Designing a minibinder against a Microgenomates peptidase domain

The target was a Peptidase S24/S26A/S26B/S26C domain-containing protein from the Microgenomates group.

Target sequence: MVSFNIFNFFPLQKFRIEENSMSPFLKPGDTVLISRFGKIKIGDVVVFEVNDKHYVKRIEKIKGDKYFLTGDNKKESIDSRRFGWIEKKDIIGKVIANF

Starting binder sequence: SEEERIRREVIKILKELRKKAKKAKSIKELLKVLEEMENLLKKYNDYVDADILKEAVEVHIDIAKRLDELNGGKGVFSKEDYAFMYAILAILSQ

Co-folded model of the target and the binder:
């Protein structure tokens, strides 16, 4: 039986937080659980991918399929204020739990 | 409400996918169940909530168990794999 990885289809994923941009809500060492599905609303925290790297930020504005993302730690966050709006296709999912 | 009705229909379909997973006789059939679930959740993305996510995880657990059975009783998935899926169910139940 060939290794068949059903977790590629799993509706939830874990990510370990390694940056301080979402402090105090998320701190380095925290784990987030994200859902790949569900309506994304202003105030949600999402994980997105840019240039094969994953980032976590809060949805501040929504315009169609584009999202303006900011870190809760404004002073230490590089986010949409610098790189602009993110498209829905680059969002991996929304945070539904952290621990 | 109309949202509640749609969510109940999505859960009904997911429960049918669980039945398909439990009866599957090949990896190909199980992959089809996974694809059907992916397409369902994409189609009804705006309605996906904790209850729908829980049922989707249940489909995955059923698929994992069936893959183990089809592998001649030789476990493909570890205790840790199952513990992860059950931990997710617990989180979603809060």

All structures and binding effects described here were predicted by computation, not measured in a laboratory.

The first variant put Leu34Thr + Asn71Phe into the starting binder, the initial baseline for comparison. Leu34, in the binder's second helix, lay against target Phe4, Ile6 and Phe9, while Asn71 had no lasting contact. The pair was predicted to weaken binding and was dropped. Thr34 reached only Phe9, Phe71 found no steady partner, and binder Phe77 lost target Phe7. A polar, branched threonine may suit this oily spot poorly, but either mutation could have been responsible.

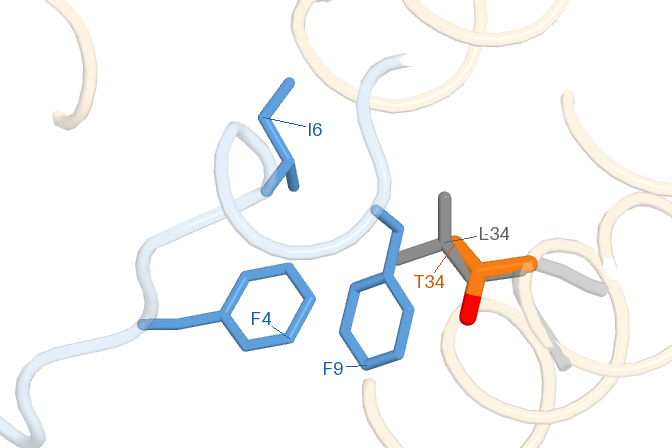
Leu34Thr beside target Phe4, Ile6 and Phe9, with the old side chain in gray, the new one in orange and target residues in blue. These views use one predicted model apiece and draw its polar contacts as dashes; only those that persist from model to model count as bonds in the text.

Asn45Leu + Asp46Glu changed neighbors in the second helix. Asn45 touched target Gly38 and hydrogen-bonded to its backbone, and Asp46 grazed target Lys39. Computed binding went down sharply, and the binder could not be placed reliably. Leucine has no side-chain group for hydrogen bonding, a plausible cause, although Glu46 was not tested separately.

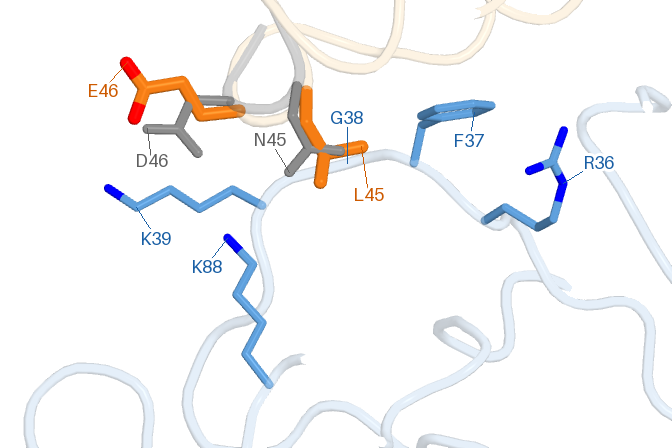
Asn45Leu + Asp46Glu, overlaid on the baseline's pose, near target Arg36, Phe37, Gly38 and Lys39.

Next came Leu34Tyr + His60Lys. His60, in the third helix, rested on target Ile6, Phe9 and Phe10 and hydrogen-bonded to their backbone, sharing Ile6 and Phe9 with binder Leu34. This variant was predicted to impair binding severely and gave no trustworthy pose. A bulky ring and a positive charge may both have been hard to fit among these nonpolar residues.

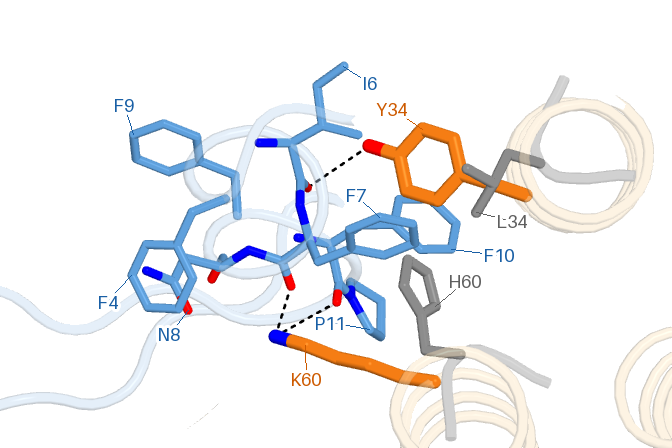
Leu34Tyr + His60Lys near target Phe4, Ile6, Phe9 and Phe10.

Leu53Asn replaced a third-helix leucine that leaned on target Ser35. Computed binding went down. Asn53 did form a hydrogen bond to Ser35, but that apparently failed to repay the loss of nonpolar surface. A polar group must give up its bonds to water on entering an interface, so a new hydrogen bond need not be a net gain.

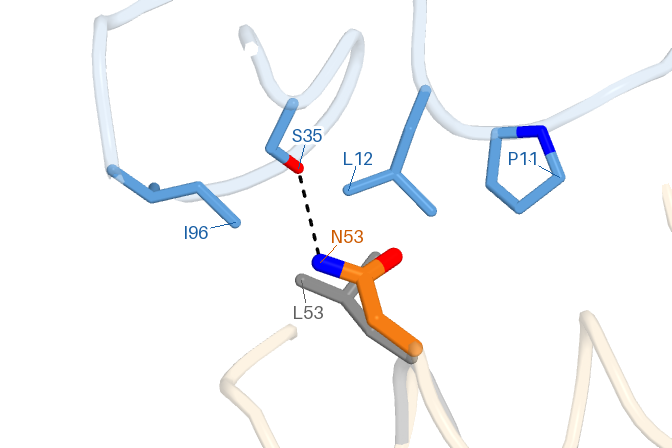
Leu53Asn with target Pro11, Leu12, Ser35 and Ile96.

Val57Met + Leu70Met altered the same helix, where Val57 touched target Phe10 and Leu70 had no regular partner. The prediction was for greatly weakened binding, with no dependable placement. The longer Met57 may have crowded Phe10, though an effect of Met70 on the binder's own fold could not be excluded.

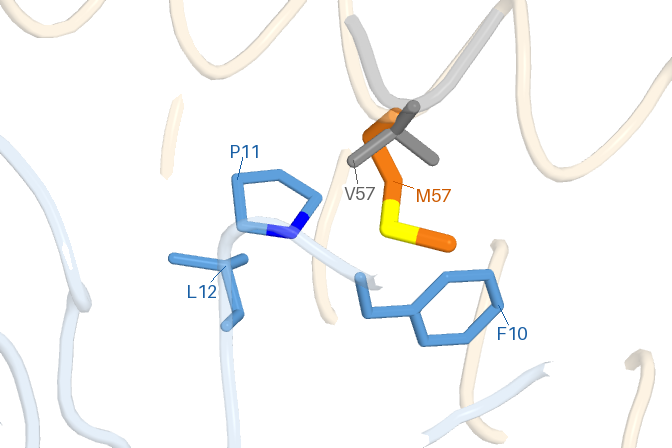
Val57Met with target Phe10, Pro11 and Leu12.

Leu34His + His60Leu exchanged the two binder residues that met target Ile6 and Phe9. Computed binding fell steeply, and the arrangement of the complex became uncertain. The swap removed the hydrogen-bonding side chain at 60 and put a polar ring at 34. Keeping the same overall composition evidently did not preserve the fit.

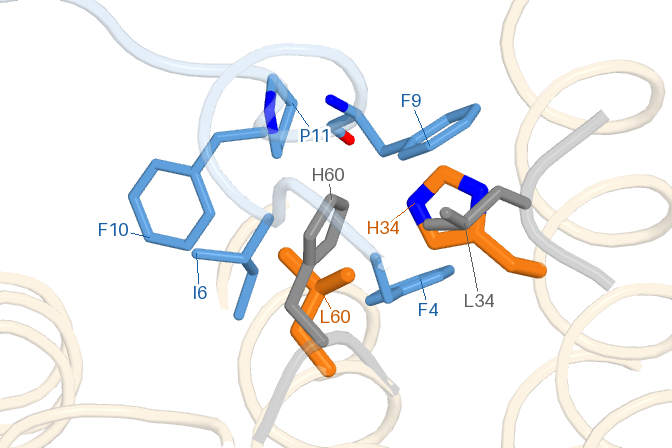
Leu34His + His60Leu with target Phe4, Ile6, Phe9 and Phe10.

Ile27Val shortened a second-helix residue that touched target Met1. Predicted binding was essentially unchanged, so the baseline stayed. Val27 met target Phe4 instead, suggesting that one modest nonpolar contact near the target's N-terminus was about as useful as another.

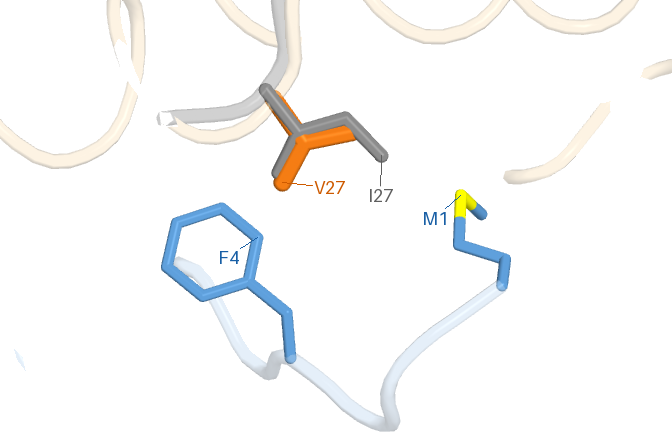
Ile27Val with target Met1 and Phe4.

In the fourth helix, Phe84Ser replaced a ring that lay against target Phe7, Phe10 and Lys14. It was predicted to weaken binding drastically, leaving no credible pose. As a lone mutation, it showed that this position mattered. A small polar serine presumably could not fill the space beside the target's aromatic rings.

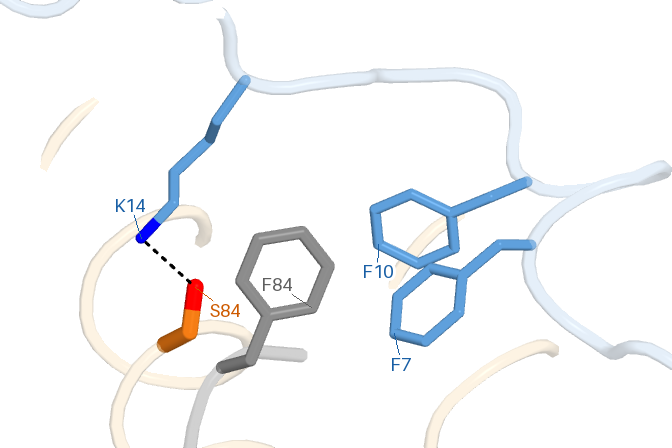
Phe84Ser with target Phe7, Phe10 and Lys14.

Asp46Val + Ile91Phe involved distant sites. Asp46 skimmed target Lys39, and Ile91, in the fourth helix, contacted target Leu33 and Phe99. Computed binding went down. Val46 still only brushed Lys39, while Phe91 kept Leu33 and traded Phe99 for target Ile96 and Ala97. Binder Asn45, His60 and Leu92 also lost interactions. The larger ring may have shifted the binder, or the lost charge near Lys39 may have mattered.

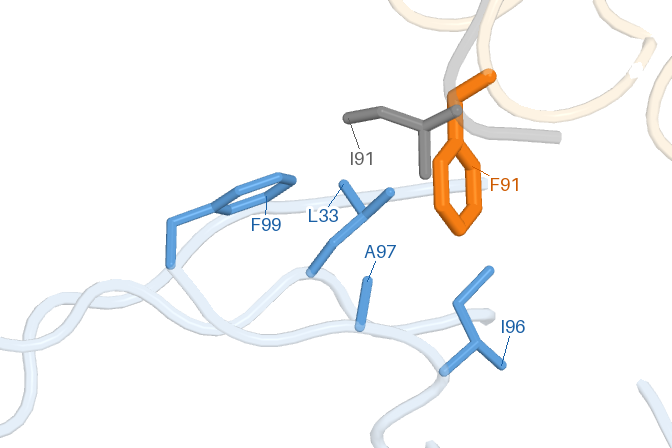
Ile91Phe with target Leu33, Ile96, Ala97 and Phe99.

Leu34Ala cut the leucine touching target Phe4, Ile6 and Phe9 back to a methyl group. This was predicted to improve binding, and the variant became the baseline. Ala34 touched only Phe9, but binder Glu35 now reached Phe9 too, and binder Ile63 met Ile6. His60 gained target Phe7 while losing its contact with Phe9 and its hydrogen bonds to Phe9 and Phe10. Alanine probably let the target's loop settle differently. It is also nonpolar and favors helices, unlike the threonine tried earlier.

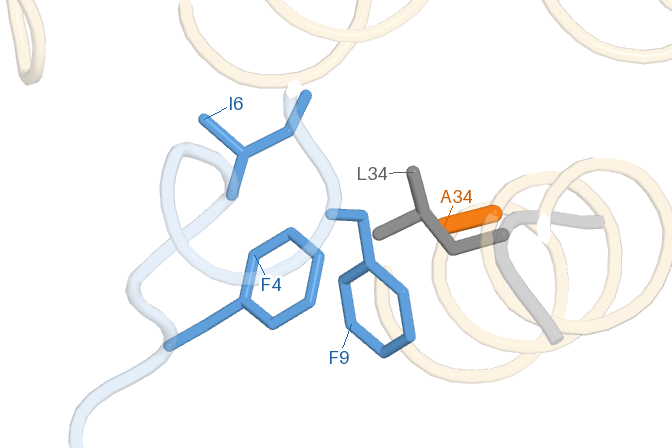
Leu34Ala with target Phe4, Ile6 and Phe9.

His60Ala made a similar truncation on the new baseline, where His60 contacted target Ile6, Phe7 and Phe10 and hydrogen-bonded to the Ile6 backbone. Computed binding dropped a long way. Ala60 touched Phe9 and Phe10, but the hydrogen bond was gone, and binder Glu35 and Glu38 no longer rested on Phe9. Position 60 seemed to need enough side chain to support the loop.

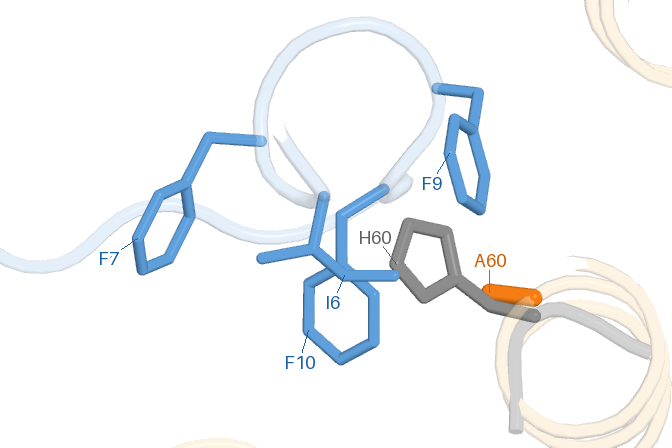
His60Ala with target Ile6, Phe7, Phe9 and Phe10.

Ile27Glu put a charged residue in place of an isoleucine that by now touched target Phe4. Computed binding went up, and the mutation was carried forward with Ala34. Glu27 lay against target Val2 and Phe4 and hydrogen-bonded to target Ser3 and to the backbone of Ser3 and Phe4. Binder Asp46 and Val57 also gained contact with target Lys39 and Pro11, respectively. Glutamate likely suited this site because it could accept hydrogen bonds from exposed backbone, which isoleucine and valine side chains cannot do.

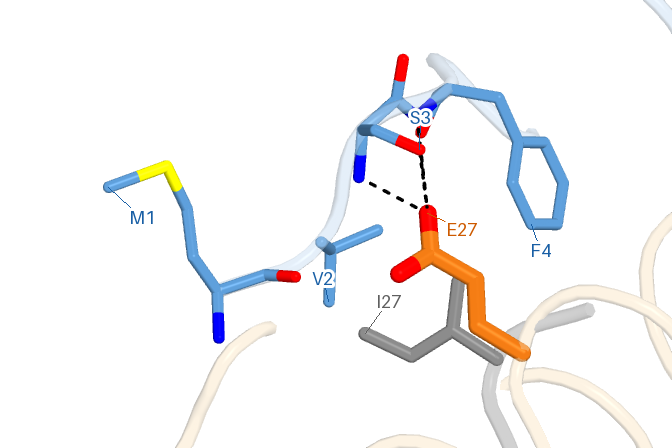
Ile27Glu with target Met1, Val2, Ser3 and Phe4.

His60Met + Ile88Thr followed. His60 still met target Ile6, Phe7 and Phe10 and bonded to the Ile6 backbone, while Ile88, in the fourth helix, touched target Phe10, Leu12 and Leu33. Together the mutations were predicted to strengthen binding, and both joined the baseline. Met60 contacted Ile6, Phe9 and Phe10 without the hydrogen bond, and Thr88 kept the isoleucine's partners. Binder Leu53 and Leu92 gained Leu12, and binder Phe84 gained Leu33. Flexible methionine may have molded to the loop, or the smaller threonine may have let the helix sit closer. Neither could be credited alone.

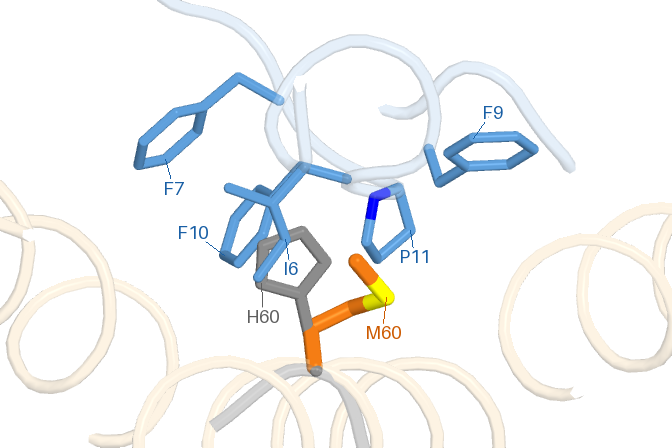
His60Met with target Ile6, Phe7, Phe9, Phe10 and Pro11.

In Asp46Tyr + Val48Gln, the aspartate had only marginal contact with target Lys39, and the valine, in a binder loop, touched target Phe37. The variant was predicted to impair binding heavily. Tyr46 leaned on Lys39 and Gln48 reached target Phe37 and Gly38, yet binder Leu53 and Leu92 lost target Leu12, and Thr88 lost target Leu33. Extra bulk at this edge may have pried the binder away from the hydrophobic strands.

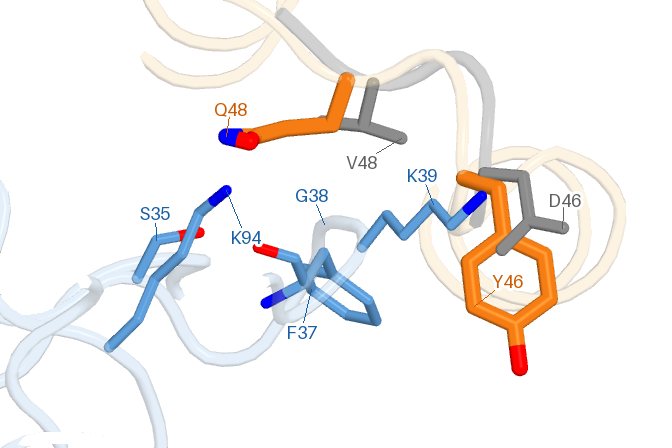
Asp46Tyr + Val48Gln with target Ser35, Phe37, Gly38 and Lys39.

Phe77Asn + Ile91Phe replaced a loop residue resting on target Ile6 and Phe7, along with the isoleucine against target Leu33 and Phe99. Computed binding held about level, and neither mutation was kept. Asn77 scarcely reached the old partners, and Phe91 again touched target Leu33, Ile96 and Ala97. Binder Leu30 and Met85 picked up target Phe4 and Ile6, respectively, which may have offset the losses.

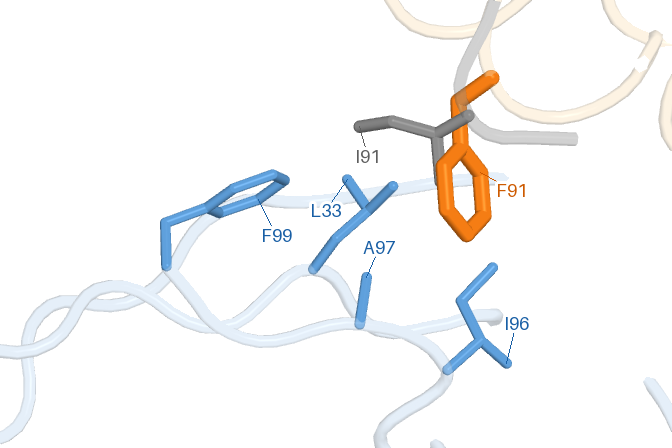
Ile91Phe with target Leu33, Ile96, Ala97 and Phe99.

Ala34His enlarged the small binder residue beside target Phe9. It was predicted to weaken binding. His34 kept that contact and added a hydrogen bond to the Phe9 backbone, but binder Leu31 and Glu35 lost Phe9, and Glu27 no longer lay against target Phe4. The ring probably took up room that the target's loop needed.

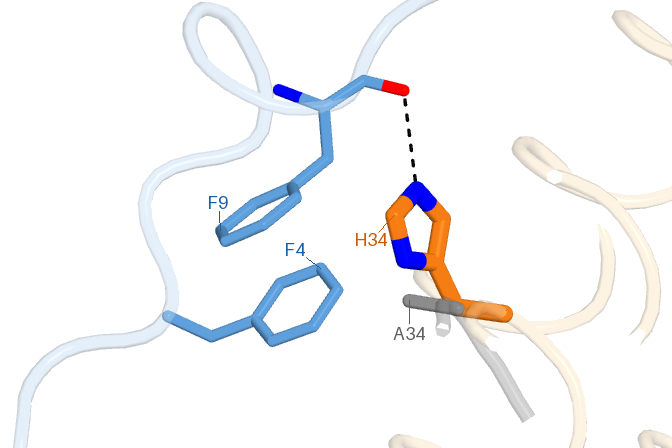
Ala34His with target Phe4 and Phe9.

Ala56Pro + Ala64Met changed third-helix alanines that just grazed target Pro11 and Ile6, respectively. Computed binding went down substantially. Pro56 touched Pro11 and Met64 reached target Phe7, but binder Met60, Phe84 and Thr88 lost target Phe9, Leu33 and Phe10, in that order. Proline may have distorted the helix, and methionine may have crowded the interface.

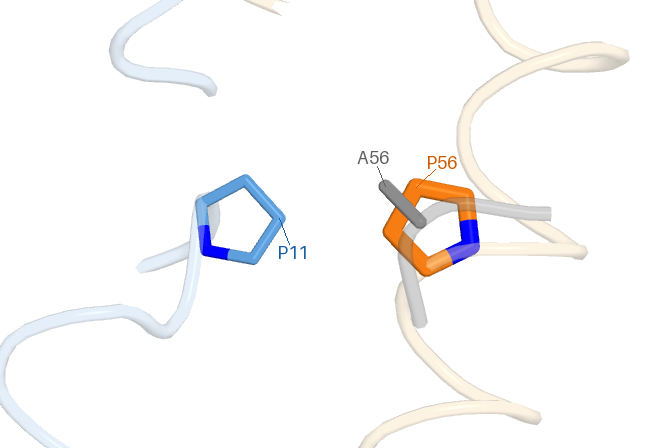
Ala56Pro with target Pro11.

The best design overall carried Ile27Glu + Leu34Ala + His60Met + Ile88Thr. It was predicted to bind far more strongly than the starting binder, and its interface was modelled with confidence.

Final binder sequence: SEEERIRREVIKILKELRKKAKKAKSEKELLKVAEEMENLLKKYNDYVDADILKEAVEVMIDIAKRLDELNGGKGVFSKEDYAFMYATLAILSQ

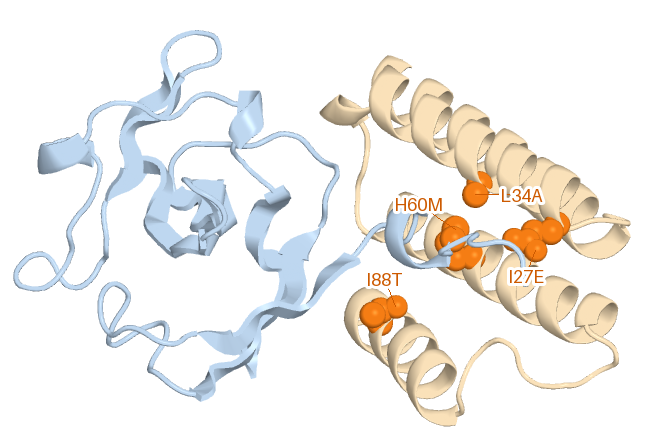
The final complex, with the target in pale blue, the binder in pale orange and the side chains that differ from the start as orange spheres.

For this target, the predictions favor a mostly nonpolar surface fitted around its Phe4, Ile6, Phe7, Phe9 and Phe10. On the binder, that means a large hydrophobic ring at 84, a small alanine at 34 and a substantial side chain at 60. Methionine served there alongside Thr88, so histidine's hydrogen bonds appear dispensable. Binder Val57 also meets target Phe10, while Leu53, Thr88, Ile91 and Leu92 cover the strand residues Leu12, Leu33 and Phe99 of the target. Leucine is preferred over asparagine at 53, and phenylalanine at 91 showed no clear advantage.

Polar groups are favored at the edges: glutamate at binder position 27 for the target's N-terminal backbone and, less certainly, Asn45 for target Gly38. Binder Glu38 kept a salt bridge to target Arg36, but was never varied.

The predictions argue against small residues at binder positions 60 and 84, and against histidine at 34. With less certainty, since these came in paired mutations, they also discourage tyrosine or threonine at 34, lysine or leucine at 60, added bulk at 46, 48, 57 or 64, and proline within the third helix. A new contact or hydrogen bond is not favored for its own sake, and should be weighed against what the rest of the interface gives up.